The target is a bacterial ester cyclase, and the sequence used here may be just one domain of the protein. Its binding site combines helical, strand and loop surfaces, with nonpolar side chains interspersed among charged and polar ones.

Target sequence: MTNKEIVTQFFMDGYVHLNFNNLLNIIAEDYLDHSPCAARSNKECIDILKNTAANFSNMQIKICDLIEETDKVAVRVLFSCKHTGVIFNIPATNKNIQFEALEIFRISNGKIVESWGYWPDMSIKEQVMS

The starting design is an 86-residue minibinder: MKVSKEEIKKLVRSLPIMPGGGHLAYLEAAEAIYTKDFDAEDVAEVLLKQAPVYKLIFVRLLEDLVEEEGNPFAAETLRLVEERER

Folding the sequences together gives this model.
């Protein structure tokens, strides 16, 4: 309902509960991901999230900061998970990894319309390769 | 010598499929396109055989290279992918 609740639900449904059909209701059809993954629709975002779920198991999150200003929500999230699929062309290592990510979301009419994400590729890669 | 299809597959699969991620890997893939001898036919063939999410992300890289720099290899590769998806 609130913008903060929408962003919280995005992480819970997309990474923890894997309720991808529910995400169609909170992500705009013309959603734009400004990261290199560059999803340009809610459907593409969900396809990317499904791939993430195929590559990591036991995903848990902690929302460390959740800051709203006007139509934007900034979030700092701690992820804890197990590397069980392919990432960075590295097959499953079964290592437990932990990392923080930062993301800003813009919300319009109760839906996420765009986002800017900065995830720590180097830290993730180093942990799976160690 | 042309980059092999197996090397092309490794490059495509090196892009992380995560929302919000991939900034360094994306730049490294762009550098490879400018510094190595890729065959557009081979790249298109590899992309069309990958899981859709890998094709999506690599196609976006190619689109950026066309839009920002007019890269002719990227433009030809995109044309081949679009042509062969029909």
């Amino acid at each position: 309902m609130t913008n903060k609740e929408i962003v919280t639900q995005f992480f819970m449904d997309g990474y923890v509960h894997l309720n991808f059909n529910n995400l169609l209701n909170i992500i705009a059809e013309d959603y734009l991901d400004h990261s290199p993954c560059a999803a340009r629709s809610n459907k593409e975002c969900i396809d990317i999230l499904k791939n993430t779920a195929a590559n990591f198991s036991n995903m848990q999150i902690k929302i460390c900061d959740l800051i709203e200003e006007t139509d934007k929500v900034a979030v700092r999230v701690l992820f804890s998970c197990k590397h069980t699929g392919v990432i960075f062309n590295i097959p499953a290592t079964n290592k437990n990894i932990q990392f923080e990510a930062l993301e800003i979301f813009r919300i319009s009419n109760g839906k996420i319309v765009e986002s800017w994400g900065y995830w720590p590729d180097m830290s993730i890669k180093e942990q799976v390769m160690s | 010598m042309k980059v092999s299809k197996e090397e092309i597959k490794k490059l495509v699969r090196s892009l992380p499929i995560m929302p919000g991620g991939g900034h360094l890997a994306y730049l490294e893939a762009a550098e490879a396109i400018y510094t190595k001898d890729f065959d557009a036919e081979d790249v298109a063939e590899v992309l069309l055989k990958q899981a859709p999410v890998y094709k999506l992300i690599f196609v976006r890289l190619l689109e950026d290279l066309v839009e920002e720099e007019g890269n002719p290899f990227a433009a030809e590769t995109l044309r081949l992918v679009e042509e062969r998806e029909r």

The binder's loop from Pro16 to Gly22 lies against target residues including Ile48, Ile87 and Trp119. Its second helix meets the target's Pro36 and Asp121, while its fourth runs past Cys37, Arg40 and Glu44. All structures and binding effects described here are computed, and none has been measured. Each trial makes one replacement in the baseline, the best design up to that point.

The first trial puts tryptophan in place of the binder's Tyr26, in the second helix, and predicted binding is unchanged. Both rings rest against the target's Pro36, and the binder's Pro19 picks up a contact with target Trp119. Proline stacks well on aromatic faces, and either ring seems to serve. Tyrosine stays.

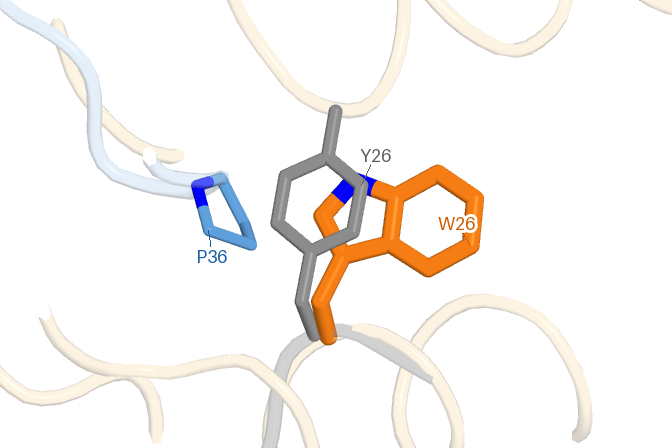
Tryptophan in place of Tyr26 beside target Pro36, with the old side chain gray, the new one orange and target residues blue, as in all the close-ups. These views use one predicted model apiece and draw its polar contacts as dashes; the description keeps to bonds found in a majority of the models.

With tyrosine in place of Ile17 in the binder's loop, predicted affinity is about level. Isoleucine lies against the target's Ile48 and Asn51, whereas tyrosine reaches Ile87, Phe88, Asp121 and Ile124 and hydrogen bonds to Asp121. Meanwhile, binder Arg13 loses hold of target Asn89, and binder Pro19 loses its backbone bond to Trp119. Gains and losses appear to cancel, and isoleucine is retained.

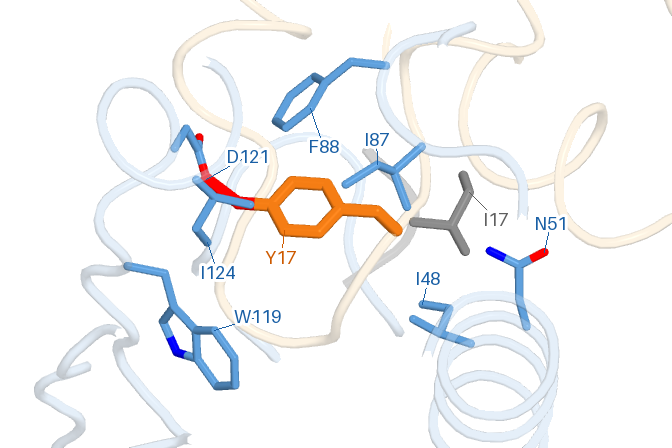
Tyrosine in place of Ile17, with target Ile48, Asn51, Ile87, Phe88, Trp119, Asp121 and Ile124.

Tyrosine in place of Lys10, in the binder's first helix, makes no real difference to predicted binding. The lysine only grazes the target's Asn89, and the ring makes fuller contact with it. Covering this polar residue at the edge of the site is apparently worth little, so the baseline stands.

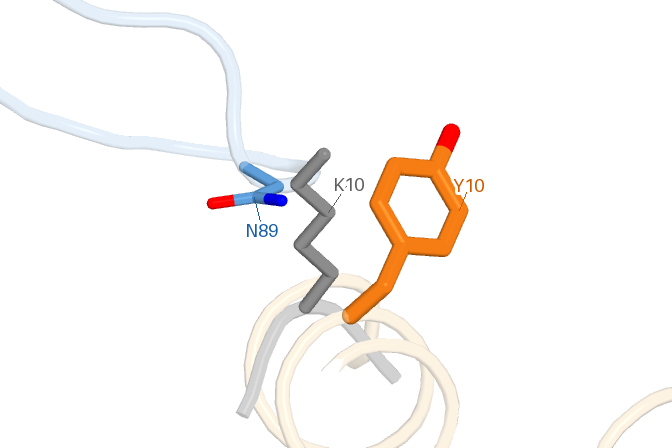
Tyrosine in place of Lys10, next to target Asn89.

Valine in place of Ile57, in the binder's fourth helix, gives a better predicted binder. Both side chains touch the target's Cys37, and the visible gain lies elsewhere, in a hydrogen bond from the backbone of binder Ile17 to target Asn51. That bond also appears with Tyr10 without benefit, so the contacts do not fully explain the result. Perhaps having one less carbon lets the helix settle more comfortably. Val57 enters the baseline.

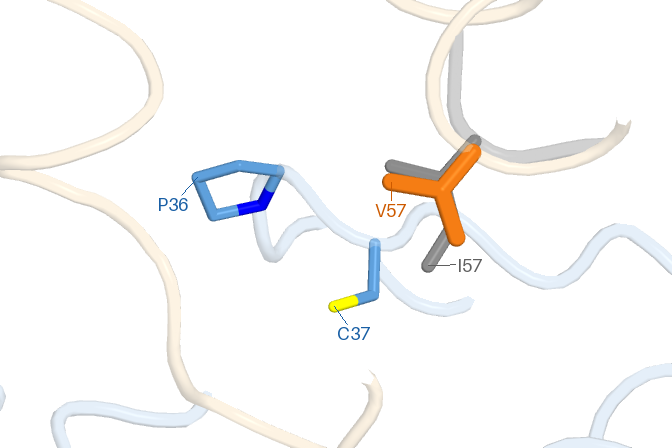
Valine in place of Ile57, near target Pro36 and Cys37.

When the binder's loop takes isoleucine in place of Gly20, predicted affinity falls sharply. The glycine backbone hydrogen bonds to the target's Ser35 and to the backbone of Trp119. Isoleucine leans on Trp119 but makes neither bond, and the binder's Pro16 and Met18 come away from target Ile87 and Ile124, respectively. A side chain here probably keeps the backbone from approaching its partners. The replacement is dropped.

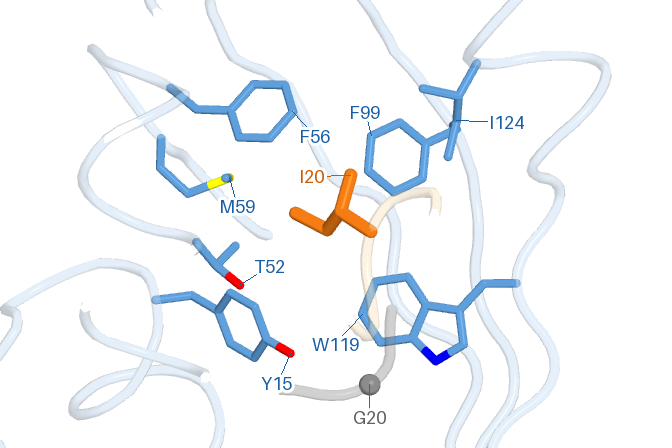
Isoleucine in place of Gly20, with the old binder laid onto the new pose and target Tyr15, Thr52, Phe56, Met59, Phe99, Trp119 and Ile124 drawn.

Valine in place of the same Gly20 is far inferior by the score. Both glycine bonds disappear, and valine finds no lasting contact with the target. The binder's Ile17 and Pro19 also lose their backbone bonds to target Asn51 and Trp119. Like isoleucine, valine branches close to the backbone, which may suit this stretch of loop especially badly. Glycine remains.

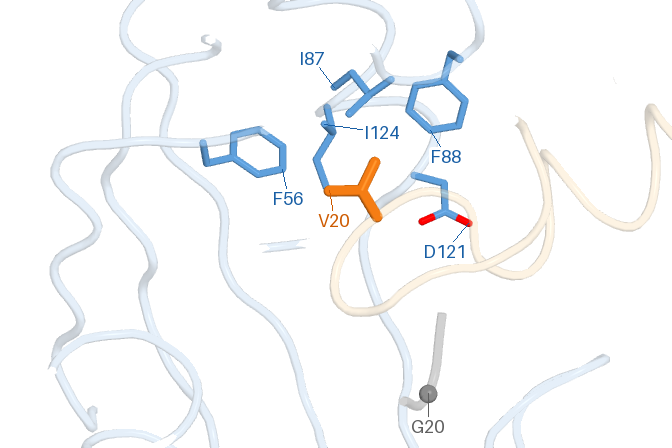
Valine in place of Gly20, with the old binder laid onto the new pose and target Phe56, Ile87, Phe88, Asp121 and Ile124 drawn.

One residue along the binder's loop, with valine in place of Gly21, predicted affinity rises. This glycine only brushes the target, while valine sits against its Trp119, Asp121 and Ile124. The binder's Met18 shifts from target Ile124 to Thr52 and Phe56, and binder Pro19 gives up its backbone bond to Trp119. The likely benefit is that valine fills available space beside nonpolar surface, and it may also stiffen the loop. Val21 is carried forward alongside Val57.

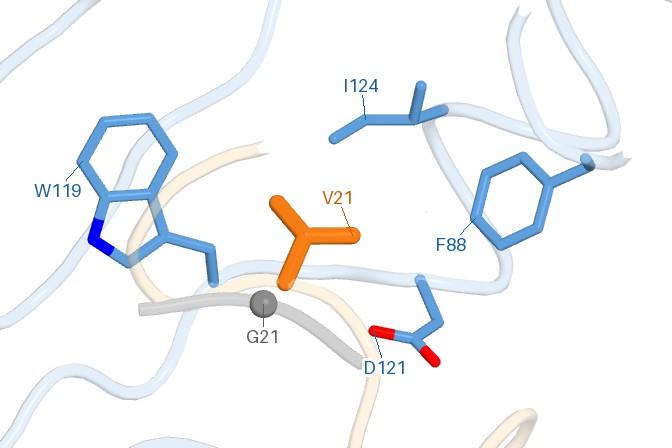
Valine in place of Gly21, among target Phe88, Trp119, Asp121 and Ile124.

Serine in place of Leu24, in the binder's second helix, makes a poorer predicted binder. Serine keeps the backbone bond to the target's Asp121 and the contact with Met122, and adds a side-chain hydrogen bond to Asp121. However, leucine's packing against Asp121 goes, as does the contact between binder Val21 and target Ile124, amid shifts along the fourth helix. The new bond, which must compete with water, presumably cannot repay the lost nonpolar bulk. Leucine is kept.

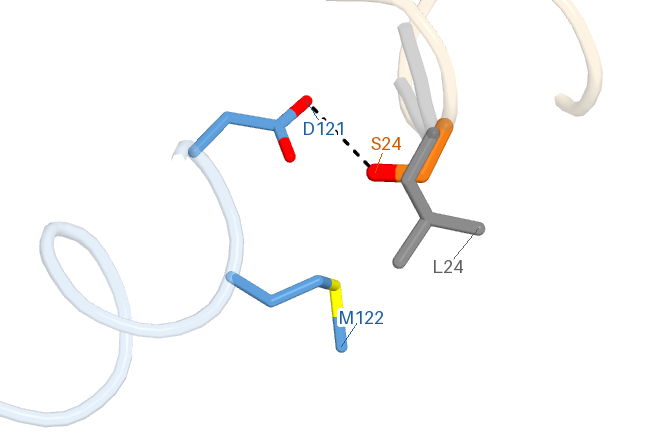
Serine in place of Leu24, beside target Asp121 and Met122.

Lysine in place of the binder's Ile17 reduces predicted binding greatly. It still touches the target's Asn51 and bonds to it through the backbone, but loses the contact with Ile48 and the backbone bond to Thr52. Binder Val21 also slips off target Asp121 and Ile124. Tyrosine left Ile48 too, but kept the Thr52 bond and found other nonpolar partners. Lysine offers no such compensation, and its charge may be costly in these surroundings. The baseline keeps isoleucine.

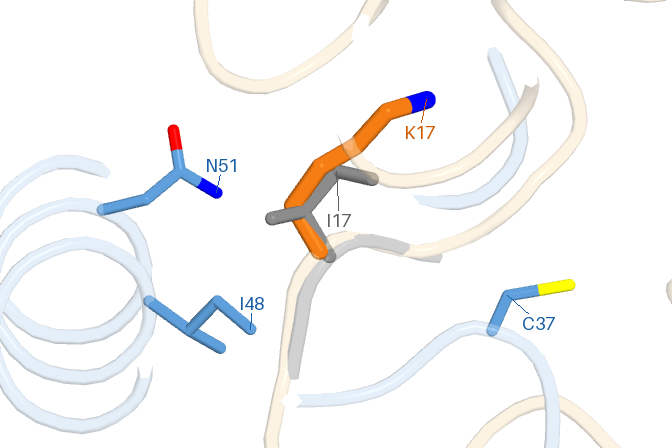
Lysine in place of Ile17, with target Cys37, Ile48 and Asn51.

With histidine in place of Arg60, in the binder's fourth helix, predicted affinity increases. Arginine forms a salt bridge with the target's Glu44, but also brings its positive charge close to target Arg40. Histidine hydrogen bonds to Glu44, keeps a bond to the backbone of Ala38 and adds one to that of Cys37. The binder's Tyr26 and Leu61 close in on Cys37 as Val57 leaves it, while binder Val21 and Leu24 lose target Ile124 and Met122. A shorter, largely neutral side chain plausibly relieves the repulsion while satisfying the polar groups nearby. His60 joins the baseline.

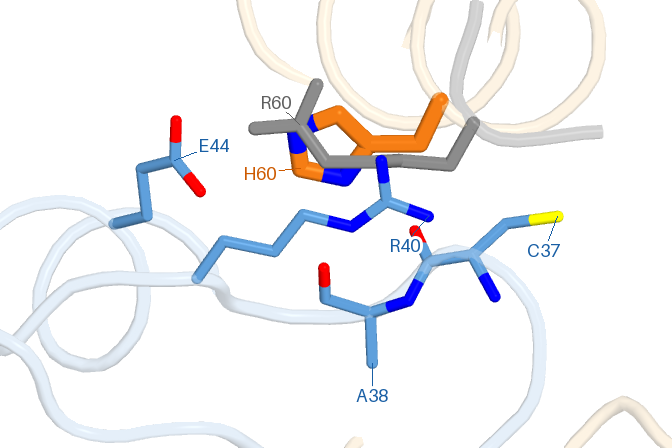
Histidine in place of Arg60, with target Cys37, Ala38, Arg40 and Glu44.

Methionine in place of the binder's Leu56, a turn earlier in that helix, leaves predicted affinity where it is. Either side chain lies against the target's Glu44 and Ile48, and the only addition is a contact between binder His23 and target Ser35. Nonpolar residues of similar size seem interchangeable here, and leucine stays.

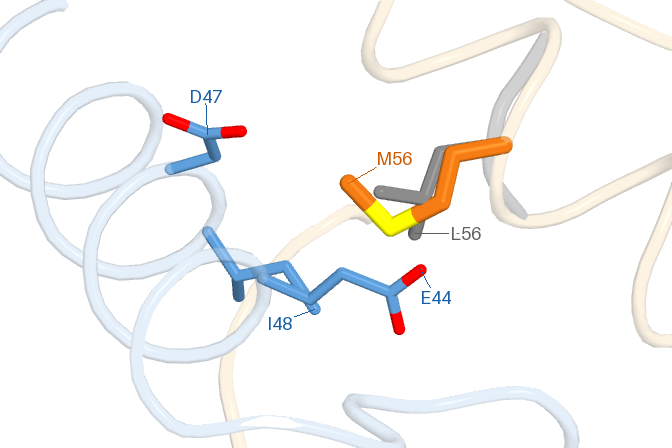
Methionine in place of Leu56, near target Glu44, Asp47 and Ile48.

Further along the binder's fourth helix, glutamine in place of Glu63 is neither superior nor inferior by the score. The salt bridge with the target's Arg40 becomes a neutral hydrogen bond to the same residue. This suggests that a polar partner is enough at this position, even without a charge. The baseline retains glutamate.

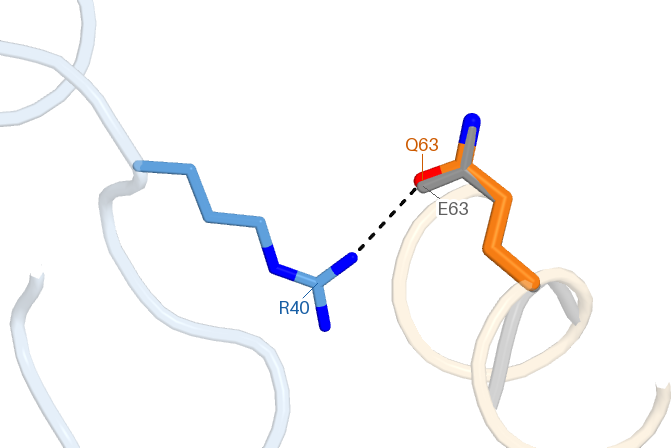
Glutamine in place of Glu63, facing target Arg40.

Back in the binder's loop, with alanine in place of Gly20, predicted affinity decreases. Alanine merely skims the target's Ser35, Pro36 and Ala38, and the backbone bonds to Ser35 and Trp119 are again absent. Renewed contacts from binder Met18 to target Ile87 and from binder Leu24 to target Met122 do not make up for this. The penalty is milder than with valine or isoleucine, but even a methyl group seems too much, and glycine is retained.

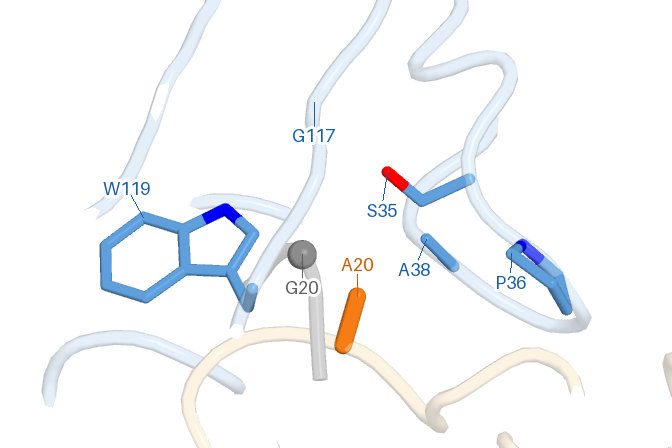
Alanine in place of Gly20, with target Ser35, Pro36, Ala38, Gly117 and Trp119.

Glutamate in place of His23, in the binder's second helix, is inferior by the score. Histidine nestles against the target's Pro36 and Tyr118, hydrogen bonds to the backbone of Gly117, and uses its own backbone to bond to Asp121. Glutamate preserves only the Pro36 contact. It has no ring, cannot donate a side-chain hydrogen bond when charged, and brings negative charge near Asp121, any of which could contribute. Histidine stays.

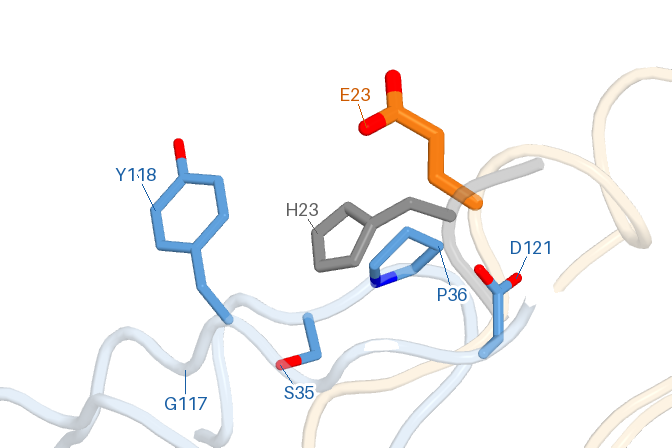
Glutamate in place of His23, with target Ser35, Pro36, Gly117, Tyr118 and Asp121.

Arginine in place of the binder's Lys10 leaves predicted binding essentially unchanged. One long, positive side chain replaces another, and each scarcely reaches the target's Asn89. With no new interaction to separate them, lysine remains in the baseline.

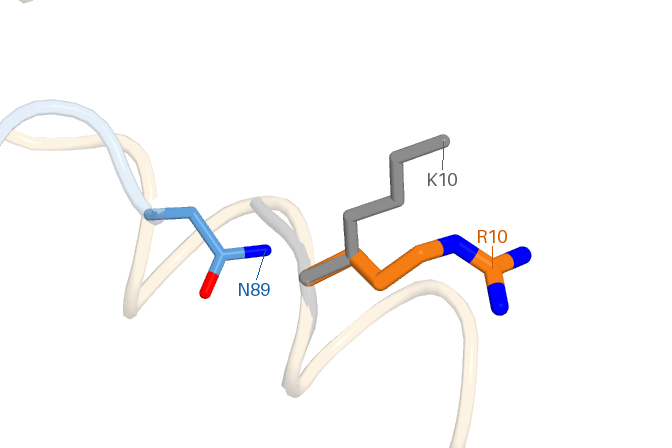
Arginine in place of Lys10, near target Asn89.

With asparagine in place of that Lys10, predicted affinity holds steady. Contact with the target's Asn89 is still marginal, so neither length nor charge appears important here. Binder Pro19 loses its contact with target Leu49, and binder His23 its bond to target Gly117, which suggests that this bond alone does not account for histidine's value. The replacement is not adopted.

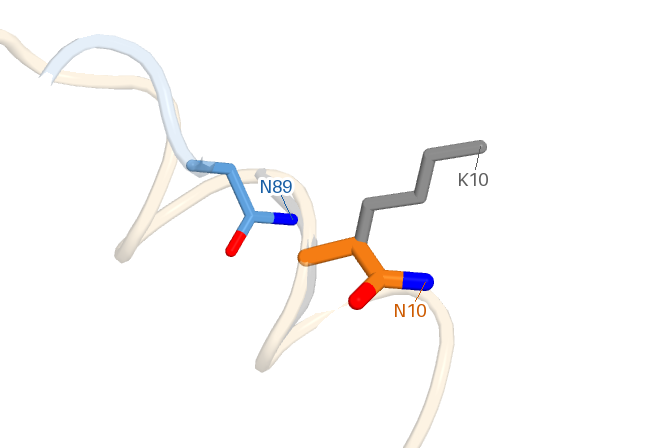
Asparagine in place of Lys10, near target Asn89.

Leucine in place of the binder's Tyr26 yields a much poorer predicted binder. Leucine still touches the target's Pro36 and Cys37, so the local contacts do not explain the drop. In the binder's loop, however, Gly20 loses its backbone bond to target Trp119, and Met18 moves from target Thr52 and Phe56 to Ile124. Since tryptophan is tolerated in the earlier trial, a broad aromatic ring may be needed to brace the loop. Tyrosine is kept.

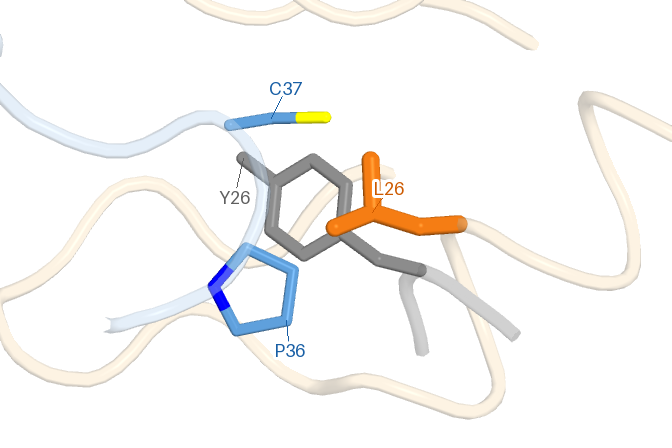
Leucine in place of Tyr26, against target Pro36 and Cys37.

The best design overall carries Val21, Val57 and His60. It is a far better predicted binder than the start, and its interface is modelled with confidence.

Final sequence: MKVSKEEIKKLVRSLPIMPGVGHLAYLEAAEAIYTKDFDAEDVAEVLLKQAPVYKLVFVHLLEDLVEEEGNPFAAETLRLVEERER

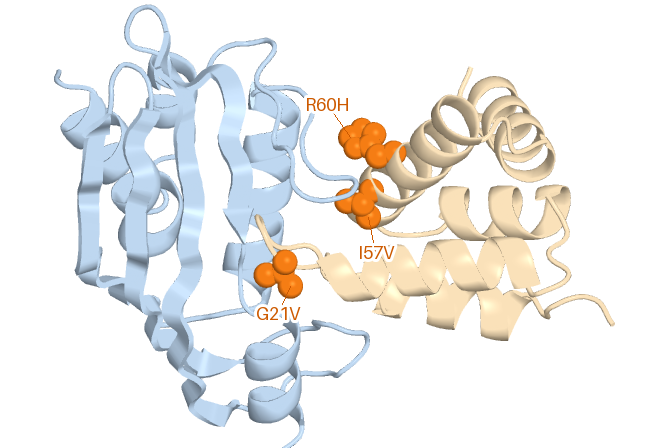
The final complex, with the target pale blue, the binder pale orange and the side chains that differ from the start as orange spheres.

For this target, the predictions favor a binder loop that brings its backbone close to the target's Ser35 and Trp119. That calls for glycine at binder position 20, where every side chain tried lowers predicted affinity. Nonpolar residues around it supply the packing: valine at 21 against the target's Trp119 and Asp121, and isoleucine at 17 against Ile48, with tyrosine an alternative and lysine one to avoid. The binder's Pro16, Met18 and Pro19 also cover nonpolar target surface, though no trial tests them.

In the binder's second helix, the predictions favor histidine over glutamate at 23, leucine over serine at 24, and an aromatic ring rather than leucine at 26, facing the target's Pro36. In the fourth helix, they favor valine over isoleucine at 57, and at 60 a compact hydrogen-bonding residue such as histidine, which reaches the target's Glu44 without setting a positive charge beside its Arg40. There is more freedom at binder position 56, which accepts leucine or methionine, at 63, which accepts glutamate or glutamine, and at 10, where no replacement tried shifts predicted binding.